Notes on a minibinder for a Roadblock/LAMTOR2 domain

An exposed β-strand edge offers backbone groups that need hydrogen-bond partners, while the greasy side chains beside it need shelter from water. A binder must provide both and accommodate the charges nearby. That was the problem posed by this site on a Roadblock/LAMTOR2 domain-containing protein from Gemmatimonadota.

Target sequence: MTPPVSESARTLFATAIGEAEQTALLLDSSGAPLAGSYIDHRGRDISDEIGAALSGVSTEVSRSMRLLSIGRWTAVVVETDAATIALAPAAEDAVVLLASSSTVPLGLVRRVLTRSVALAINWMRGRV

Starting binder, 89 residues: HPPGEKLIVRVKVVVYRRDPDTGELIPIIRFYLEVPIYDVNKADGVAEAFKDTVADFLAEQGIKDVELELEAEATDERGEVVWHKVKRG

The two are predicted to dock like this:
């Protein structure tokens, strides 16, 4: 059972995103949201659905990198004509997911991802 | 002993669907990976493992009849490309 995400946790990534057409989540190893929010076009928070759908990607990348003994990957980006999804580890068992409109330049996606990871790492150090 | 120089491997996997009418390959998805390595000889394995990971993910999602193209490079701390690979299939 995952407890509700607090309001301060839901807005963790606001300063990294700014006015960009982007949404960010911090996910645990099972894909459950720890922070951030994913609001669809109807105003619904669909963070759990998004985390569940994409948790496999980060797990498979991490497994492959461990099998190769090459340490920790820093980013995975998936670019489609509908959207861009970016993933970056913030901890051994936590991943930042950034979803972006396909109109947002990849360079901005990468910069926002980097800033979001820094926010997540700092937030996780402060939790009890 | 001298420390191993940090290299950044950047891998791009492009997923193509073949247009049944024209035979043209149409890019539909692009996957990018970024990972540090400290031995250039590991770059090939990283690139191939990521391509395999993408292929497995696509199969799990039921995405069929696609072709993959792998493009990867490793850059040193000065930004110089020290390893590069391009592979279709």
């Amino acid at each position: 059972m995952t407890p509700p995400v607090s309001e301060s946790a839901r807005t963790l990534f606001a300063t990294a995103i700014g006015e960009a057409e982007q949404t960010a989540l911090l996910l645990d190893s099972s894909g459950a949201p720890l922070a951030g929010s994913y609001i669809d076009h109807r105003g619904r928070d669909i963070s759990d659905e998004i985390g569940a759908a994409l948790s496999g990607v980060s797990t498979e990348v991490s497994r492959s990198m461990r099998l190769l003994s090459i340490g920790r990957w820093t980013a995975v980006v998936v670019e489609t004509d509908a959207a861009t999804i970016a993933l970056a580890p913030a901890a051994e068992d936590a991943v930042v997911l950034l979803a972006s409109s396909s109109t947002v330049p990849l360079g901005l996606v990468r910069r926002v991802l980097t800033r979001s990871v820094a926010l997540a790492i700092n937030w996780m150090r402060g939790r009890v | 002993h001298p420390p191993g120089e940090k290299l950044i491997v950047r891998v791009k996997v492009v997923v193509y669907r073949r247009d049944p009418d024209t035979g043209e390959l149409i890019p539909i998805i692009r996957f990018y990976l970024e990972v540090p390595i400290y031995d250039v000889n590991k770059a090939d394995g990283v690139a191939e493992a990521f391509k395999d990971t993408v292929a497995d993910f696509l199969a799990e999602q039921g995405i069929k009849d696609v072709e993959l193209e792998l493009e990867a490079e490793a850059t040193d701390e000065r930004g110089e490309v020290v390893w590069h690979k391009v592979k279709r299939g």

The binder paired its second strand with the target strand running from T74 to E79 and laid its first helix against a target helix. Each mutant was compared with the incumbent, the best design so far, which at first was the starting binder. All structures, and all verdicts on whether binding rose, fell or held, were computed rather than measured.

The first change was L33→M, on the binder's pairing strand, where leucine rested against target M65. Binding under this change was predicted to be impaired. Methionine kept that contact and also reached target V76, so lost contacts did not explain the result. Its greater flexibility may have made it costlier to hold in place.

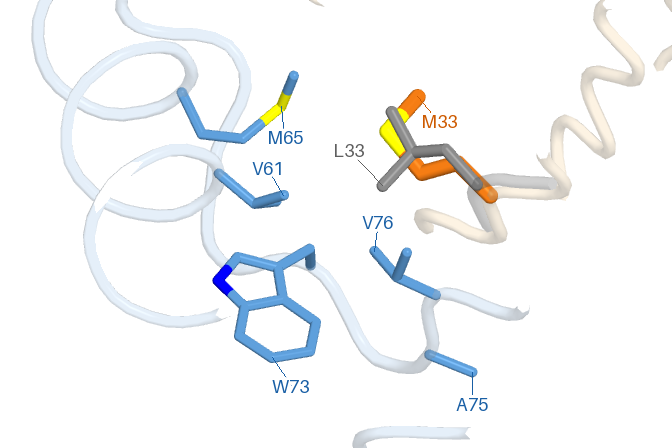
L33→M near target M65, W73 and V76, with the old side chain gray, the new one orange and target residues blue. Only one of the repeated predictions is pictured each time, with dashes for its possible hydrogen bonds; a bond that most other predictions lack is treated as absent in the text.

Next door, E34→A removed a glutamate that paired through its backbone with target T74 and A75 and hydrogen-bonded to T74 through its side chain. By prediction, this mutant might well bind less avidly. The backbone bonds survived and the side-chain bond went. So did a negative charge near target R110, plausibly the more important loss.

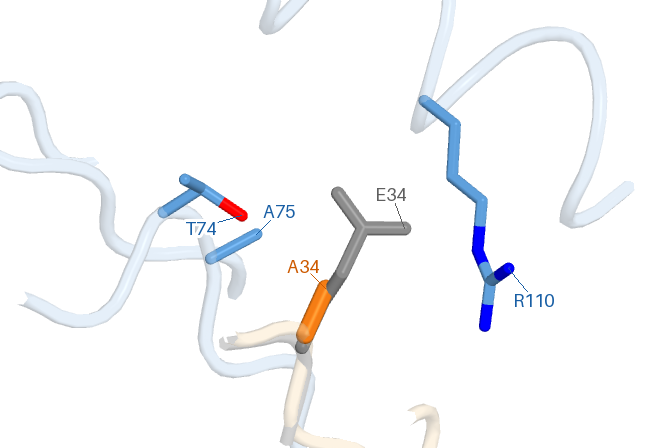
E34→A beside target T74, A75 and R110.

P2→S altered a loop near the binder's N-terminus, where proline had no steady contact with the target. The modelled complex held about as tightly as the incumbent's. Serine made no lasting contact either, and the change was not kept.

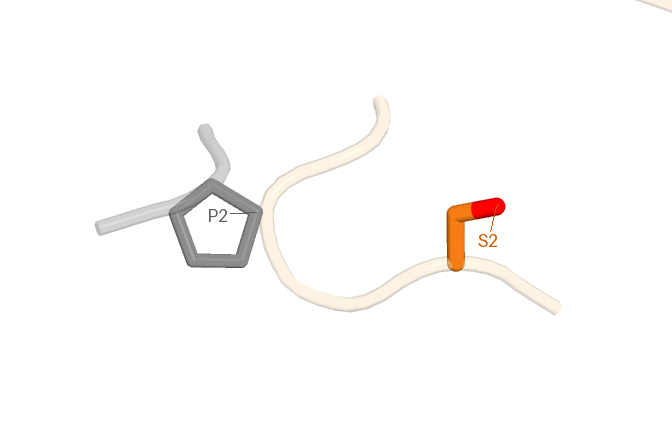
P2→S, with the old binder laid onto the new pose and no target residue close enough to draw.

R30→Q replaced a strand arginine whose contact with target E79 was a hydrogen bond between backbones. In its presence, predicted binding appeared diminished. That bond remained, although binder P36 lost its packing on target T74. The positive charge may have helped at a distance, since target E79 and D81 made this end of the site acidic.

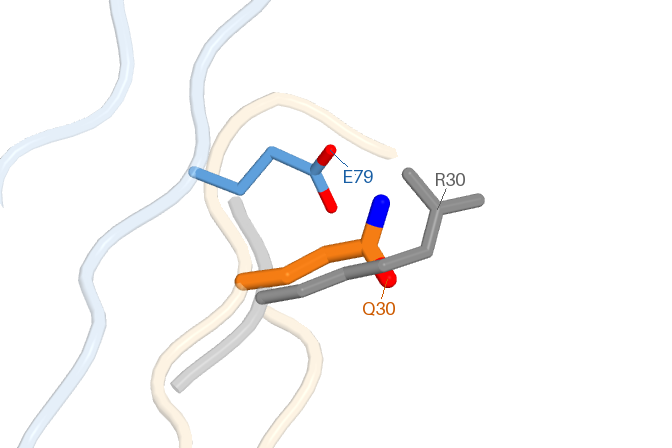
R30→Q beside target E79.

I29→N put an amide in place of a strand isoleucine that lay against target T80. The calculation flagged a possible affinity loss. Asparagine only grazed target E79 and T80. It probably offered too little nonpolar surface, and it also suits a β-strand less well than isoleucine does.

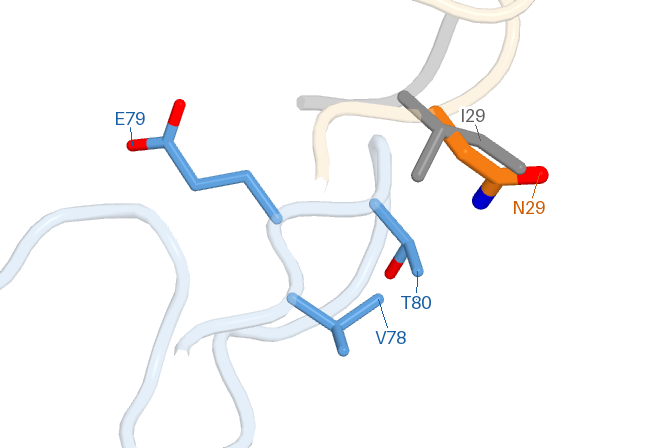
I29→N near target V78, E79 and T80.

In the binder's helix, V46→M lengthened a side chain that packed against target I70. Computed binding was impaired. Methionine gave up I70 and merely brushed target M65 and L68, while binder T53 stopped packing on target E60. The longer chain may have disturbed the seating of the helix.

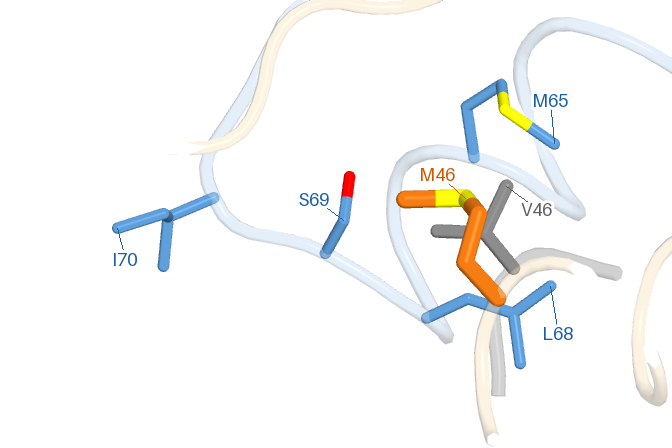
V46→M among target M65, L68, S69 and I70.

K42→M, in the same helix, exchanged a lysine that donated a hydrogen bond to the backbone of target S69. This mutant was expected to bind much as before. Methionine packed on target I70 instead, apparently an even trade of a polar contact for a nonpolar one. The incumbent kept its lysine.

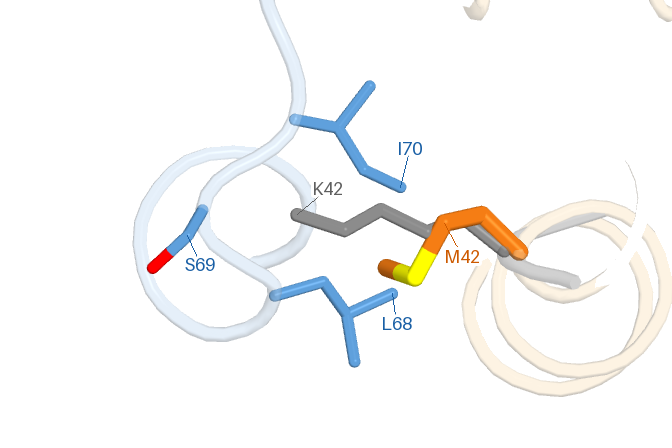
K42→M beside target L68, S69 and I70.

R30→M returned to the arginine whose backbone paired with target E79. The complex was predicted to be less tight than the incumbent's. Once again the backbone bond persisted. A polar and a nonpolar neutral replacement had now both fallen short, strengthening the inference that the charge mattered.

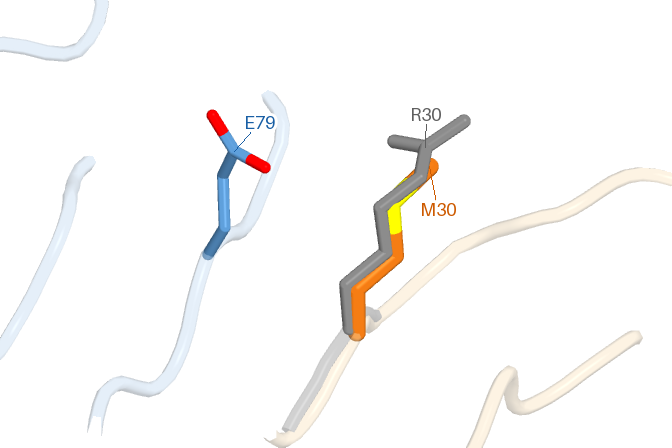
R30→M beside target E79.

E34→K reversed the charge of the glutamate bonded to target T74 and A75. Binding appeared diminished in the model. Lysine kept the backbone pairing but made no side-chain bond to T74. Binder I37 and F50 gained packing on target I70 and V61 respectively, which evidently did not compensate for what was probably an unfavorable charge near target R110.

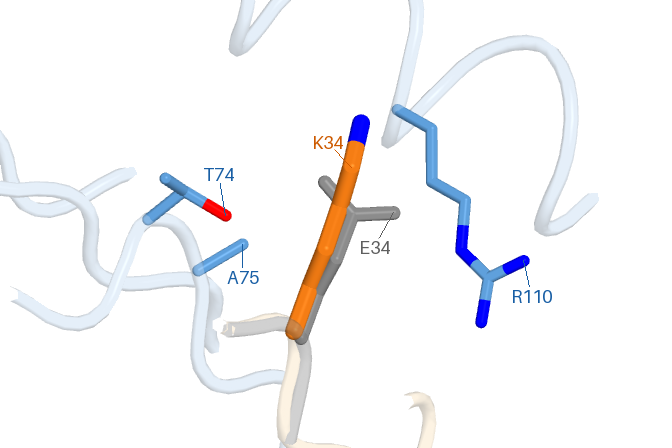
E34→K beside target T74, A75 and R110.

I37→N changed a residue late in the binder's pairing strand that made only glancing contact with target I70. It drew a flag for a possible loss of computed affinity. Asparagine had no steady target contact. Binder Y38 now leaned on I70, but binder V35 lost target W73, suggesting that the isoleucine had helped organize this nonpolar corner.

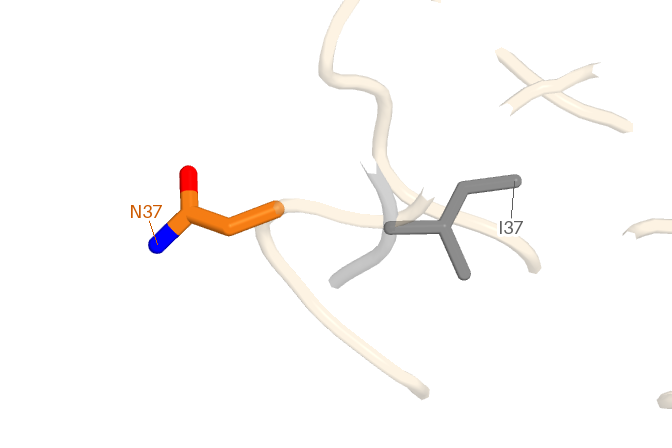
I37→N, with the old binder laid onto the new pose and no target residue close enough to draw.

A49→D introduced a charge where a small helix residue sat against target L68. Binding under this change was modelled as impaired. Aspartate touched target L68 and I70, but further along the helix binder T53 lost target E60 and S64, and binder F57 lost target V57. A carboxylate is costly to bury against hydrocarbon, and accommodating it probably shifted the helix.

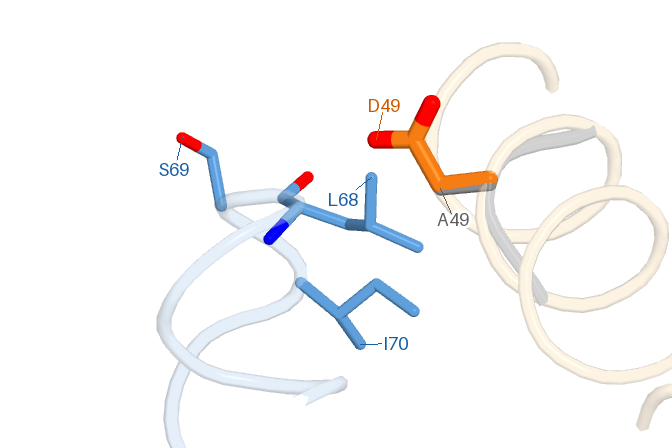
A49→D near target L68, S69 and I70, with the old binder laid onto the new pose.

V86→I added one carbon to a residue in the binder's fourth strand that had no regular contact with the target. The prediction was that it might well bind just as before. Isoleucine likewise stayed clear of the interface, and valine was retained.

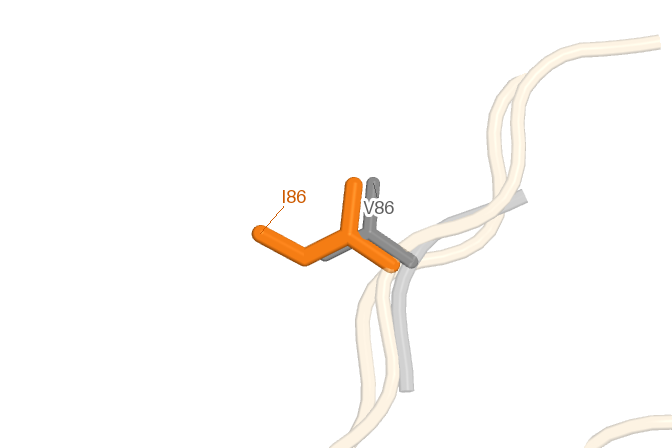
V86→I, with no target residue close enough to draw.

E34→R again replaced the glutamate that bonded to target T74 and A75. The computed complex was less tight than the incumbent's. Yet arginine reproduced the hydrogen bonds, including the side-chain bond to T74, so that bond alone was not enough. What alanine, lysine and arginine all lacked was a negative charge to complement target R110, the likeliest common explanation.

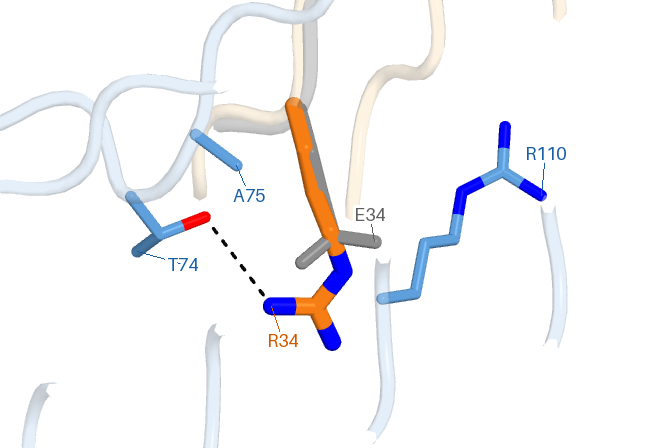
E34→R beside target T74, A75 and R110.

I28→M altered a strand residue at the fringe of the interface, lightly touching target E79, T80 and D81. Predicted binding appeared unaffected. Methionine skimmed the same residues, so there was presumably little to gain or lose, and the change was dropped.

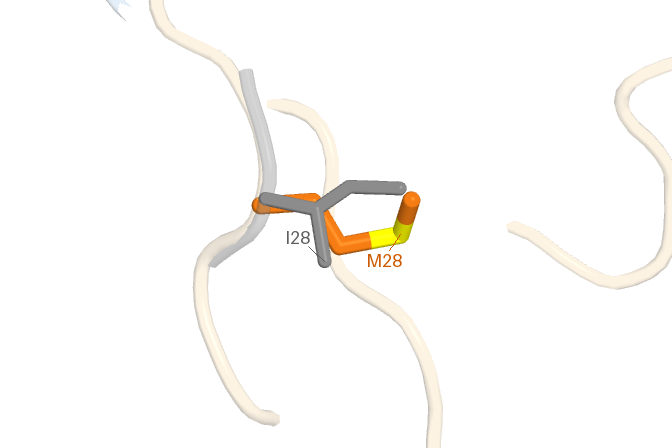
I28→M, with no target residue close enough to draw.

F31→M removed the aromatic ring that the binder's strand set against target V78. The calculation flagged it as probably neutral for affinity. Methionine still covered V78. Elsewhere, binder I37, K42 and F50 gained contacts while I29, V46 and A49 lost theirs, and these shifts may have cancelled out. Phenylalanine stayed.

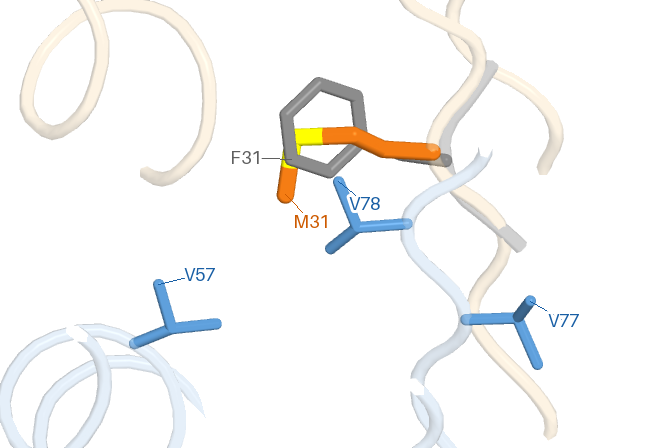
F31→M near target V57, V77 and V78.

Y32→R replaced a strand tyrosine that paired with the backbone of target V77, packed on target V77, E79 and L106, and hydrogen-bonded to E79. Binding was predicted to be improved, and this mutant became the incumbent. Arginine kept the backbone bond and the packing on V77 and L106, while forming a salt bridge with E79. That ion pair was the likely benefit, with the long hydrocarbon stem standing in for the ring. Contacts also shifted elsewhere: binder I37, K42 and V46 gained some, while P36 and A49 lost packing and T53 lost its hydrogen bond to target S64.

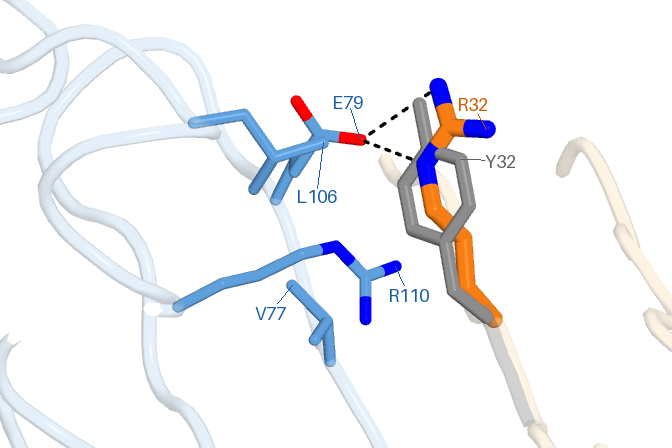
Y32→R among target V77, E79, L106 and R110.

T53→I was made on this new incumbent, whose helix threonine only brushed target V57, E60, V61 and S64. The model indicated that it might well bind more avidly, and it took over as incumbent, carrying R32 with it. Isoleucine packed on target V57, E60 and V61. With the bond to S64 already gone, the hydroxyl probably contributed little, and a larger nonpolar side chain could fill the gap between the helices.

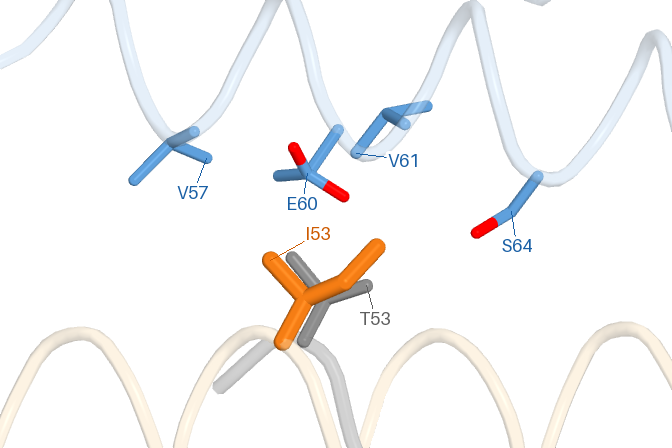
T53→I among target V57, E60, V61 and S64.

F31→L, made with R32 and I53 in place, revisited the phenylalanine lying on target V78. The complex was predicted to hold less tightly than the incumbent's. Leucine still packed on V78, so the contacts gave no clear reason. Its short, forked shape may have fitted less well than phenylalanine or methionine, although methionine had been tried in a different background.

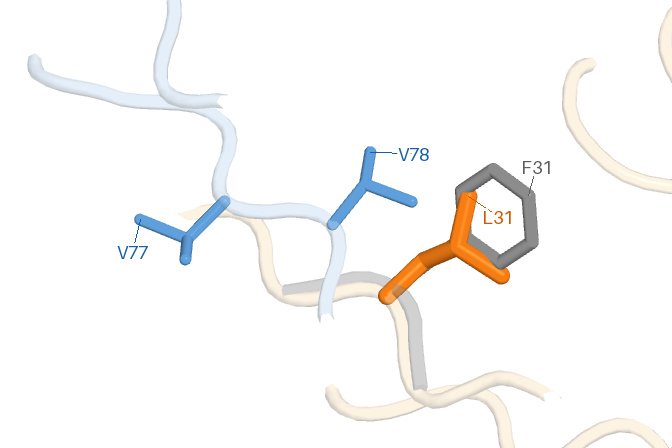
F31→L near target V77 and V78.

The best design overall therefore carried Y32→R + T53→I. It was predicted to bind far better than the starting binder, and its interface was modelled with confidence.

Final sequence: HPPGEKLIVRVKVVVYRRDPDTGELIPIIRFRLEVPIYDVNKADGVAEAFKDIVADFLAEQGIKDVELELEAEATDERGEVVWHKVKRG

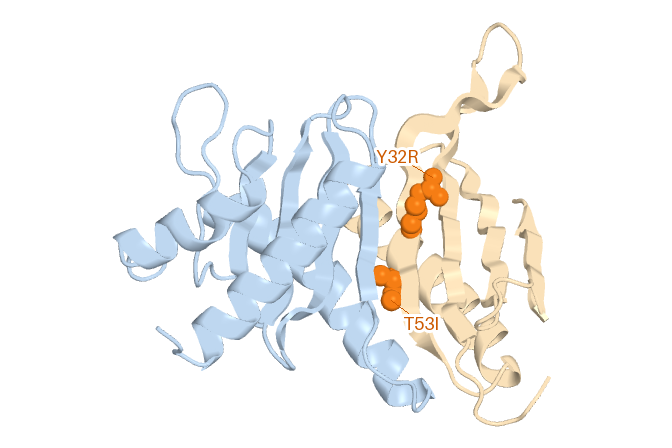
The whole final complex, with the target pale blue, the binder pale orange and the side chains that differ from the start as orange spheres.

The predictions favored a binder that paired with the target's strand through the backbones of positions 30, 32 and 34 and matched the charges along it. That meant arginine at 30 and 32, near target E79, and glutamate at 34, which formed a salt bridge with target R110 in the final model. Between and beside these, they favored nonpolar side chains: binder I29 on target T80, F31 (or methionine) on V78, L33 and V35 on W73, and I37 on I70.

On the binder's helix, they favored compact valine at 46 against target M65, alanine over aspartate at 49, and isoleucine at 53 against target V57 and V61, flanked by binder F50 and F57. Positions 2, 28, 42 and 86 tolerated the changes tried. The predictions argued against removing or reversing the charge at 34, neutralizing 30, placing polar residues at 29, 37 or 49, and using leucine at 31 or methionine at 33 or 46.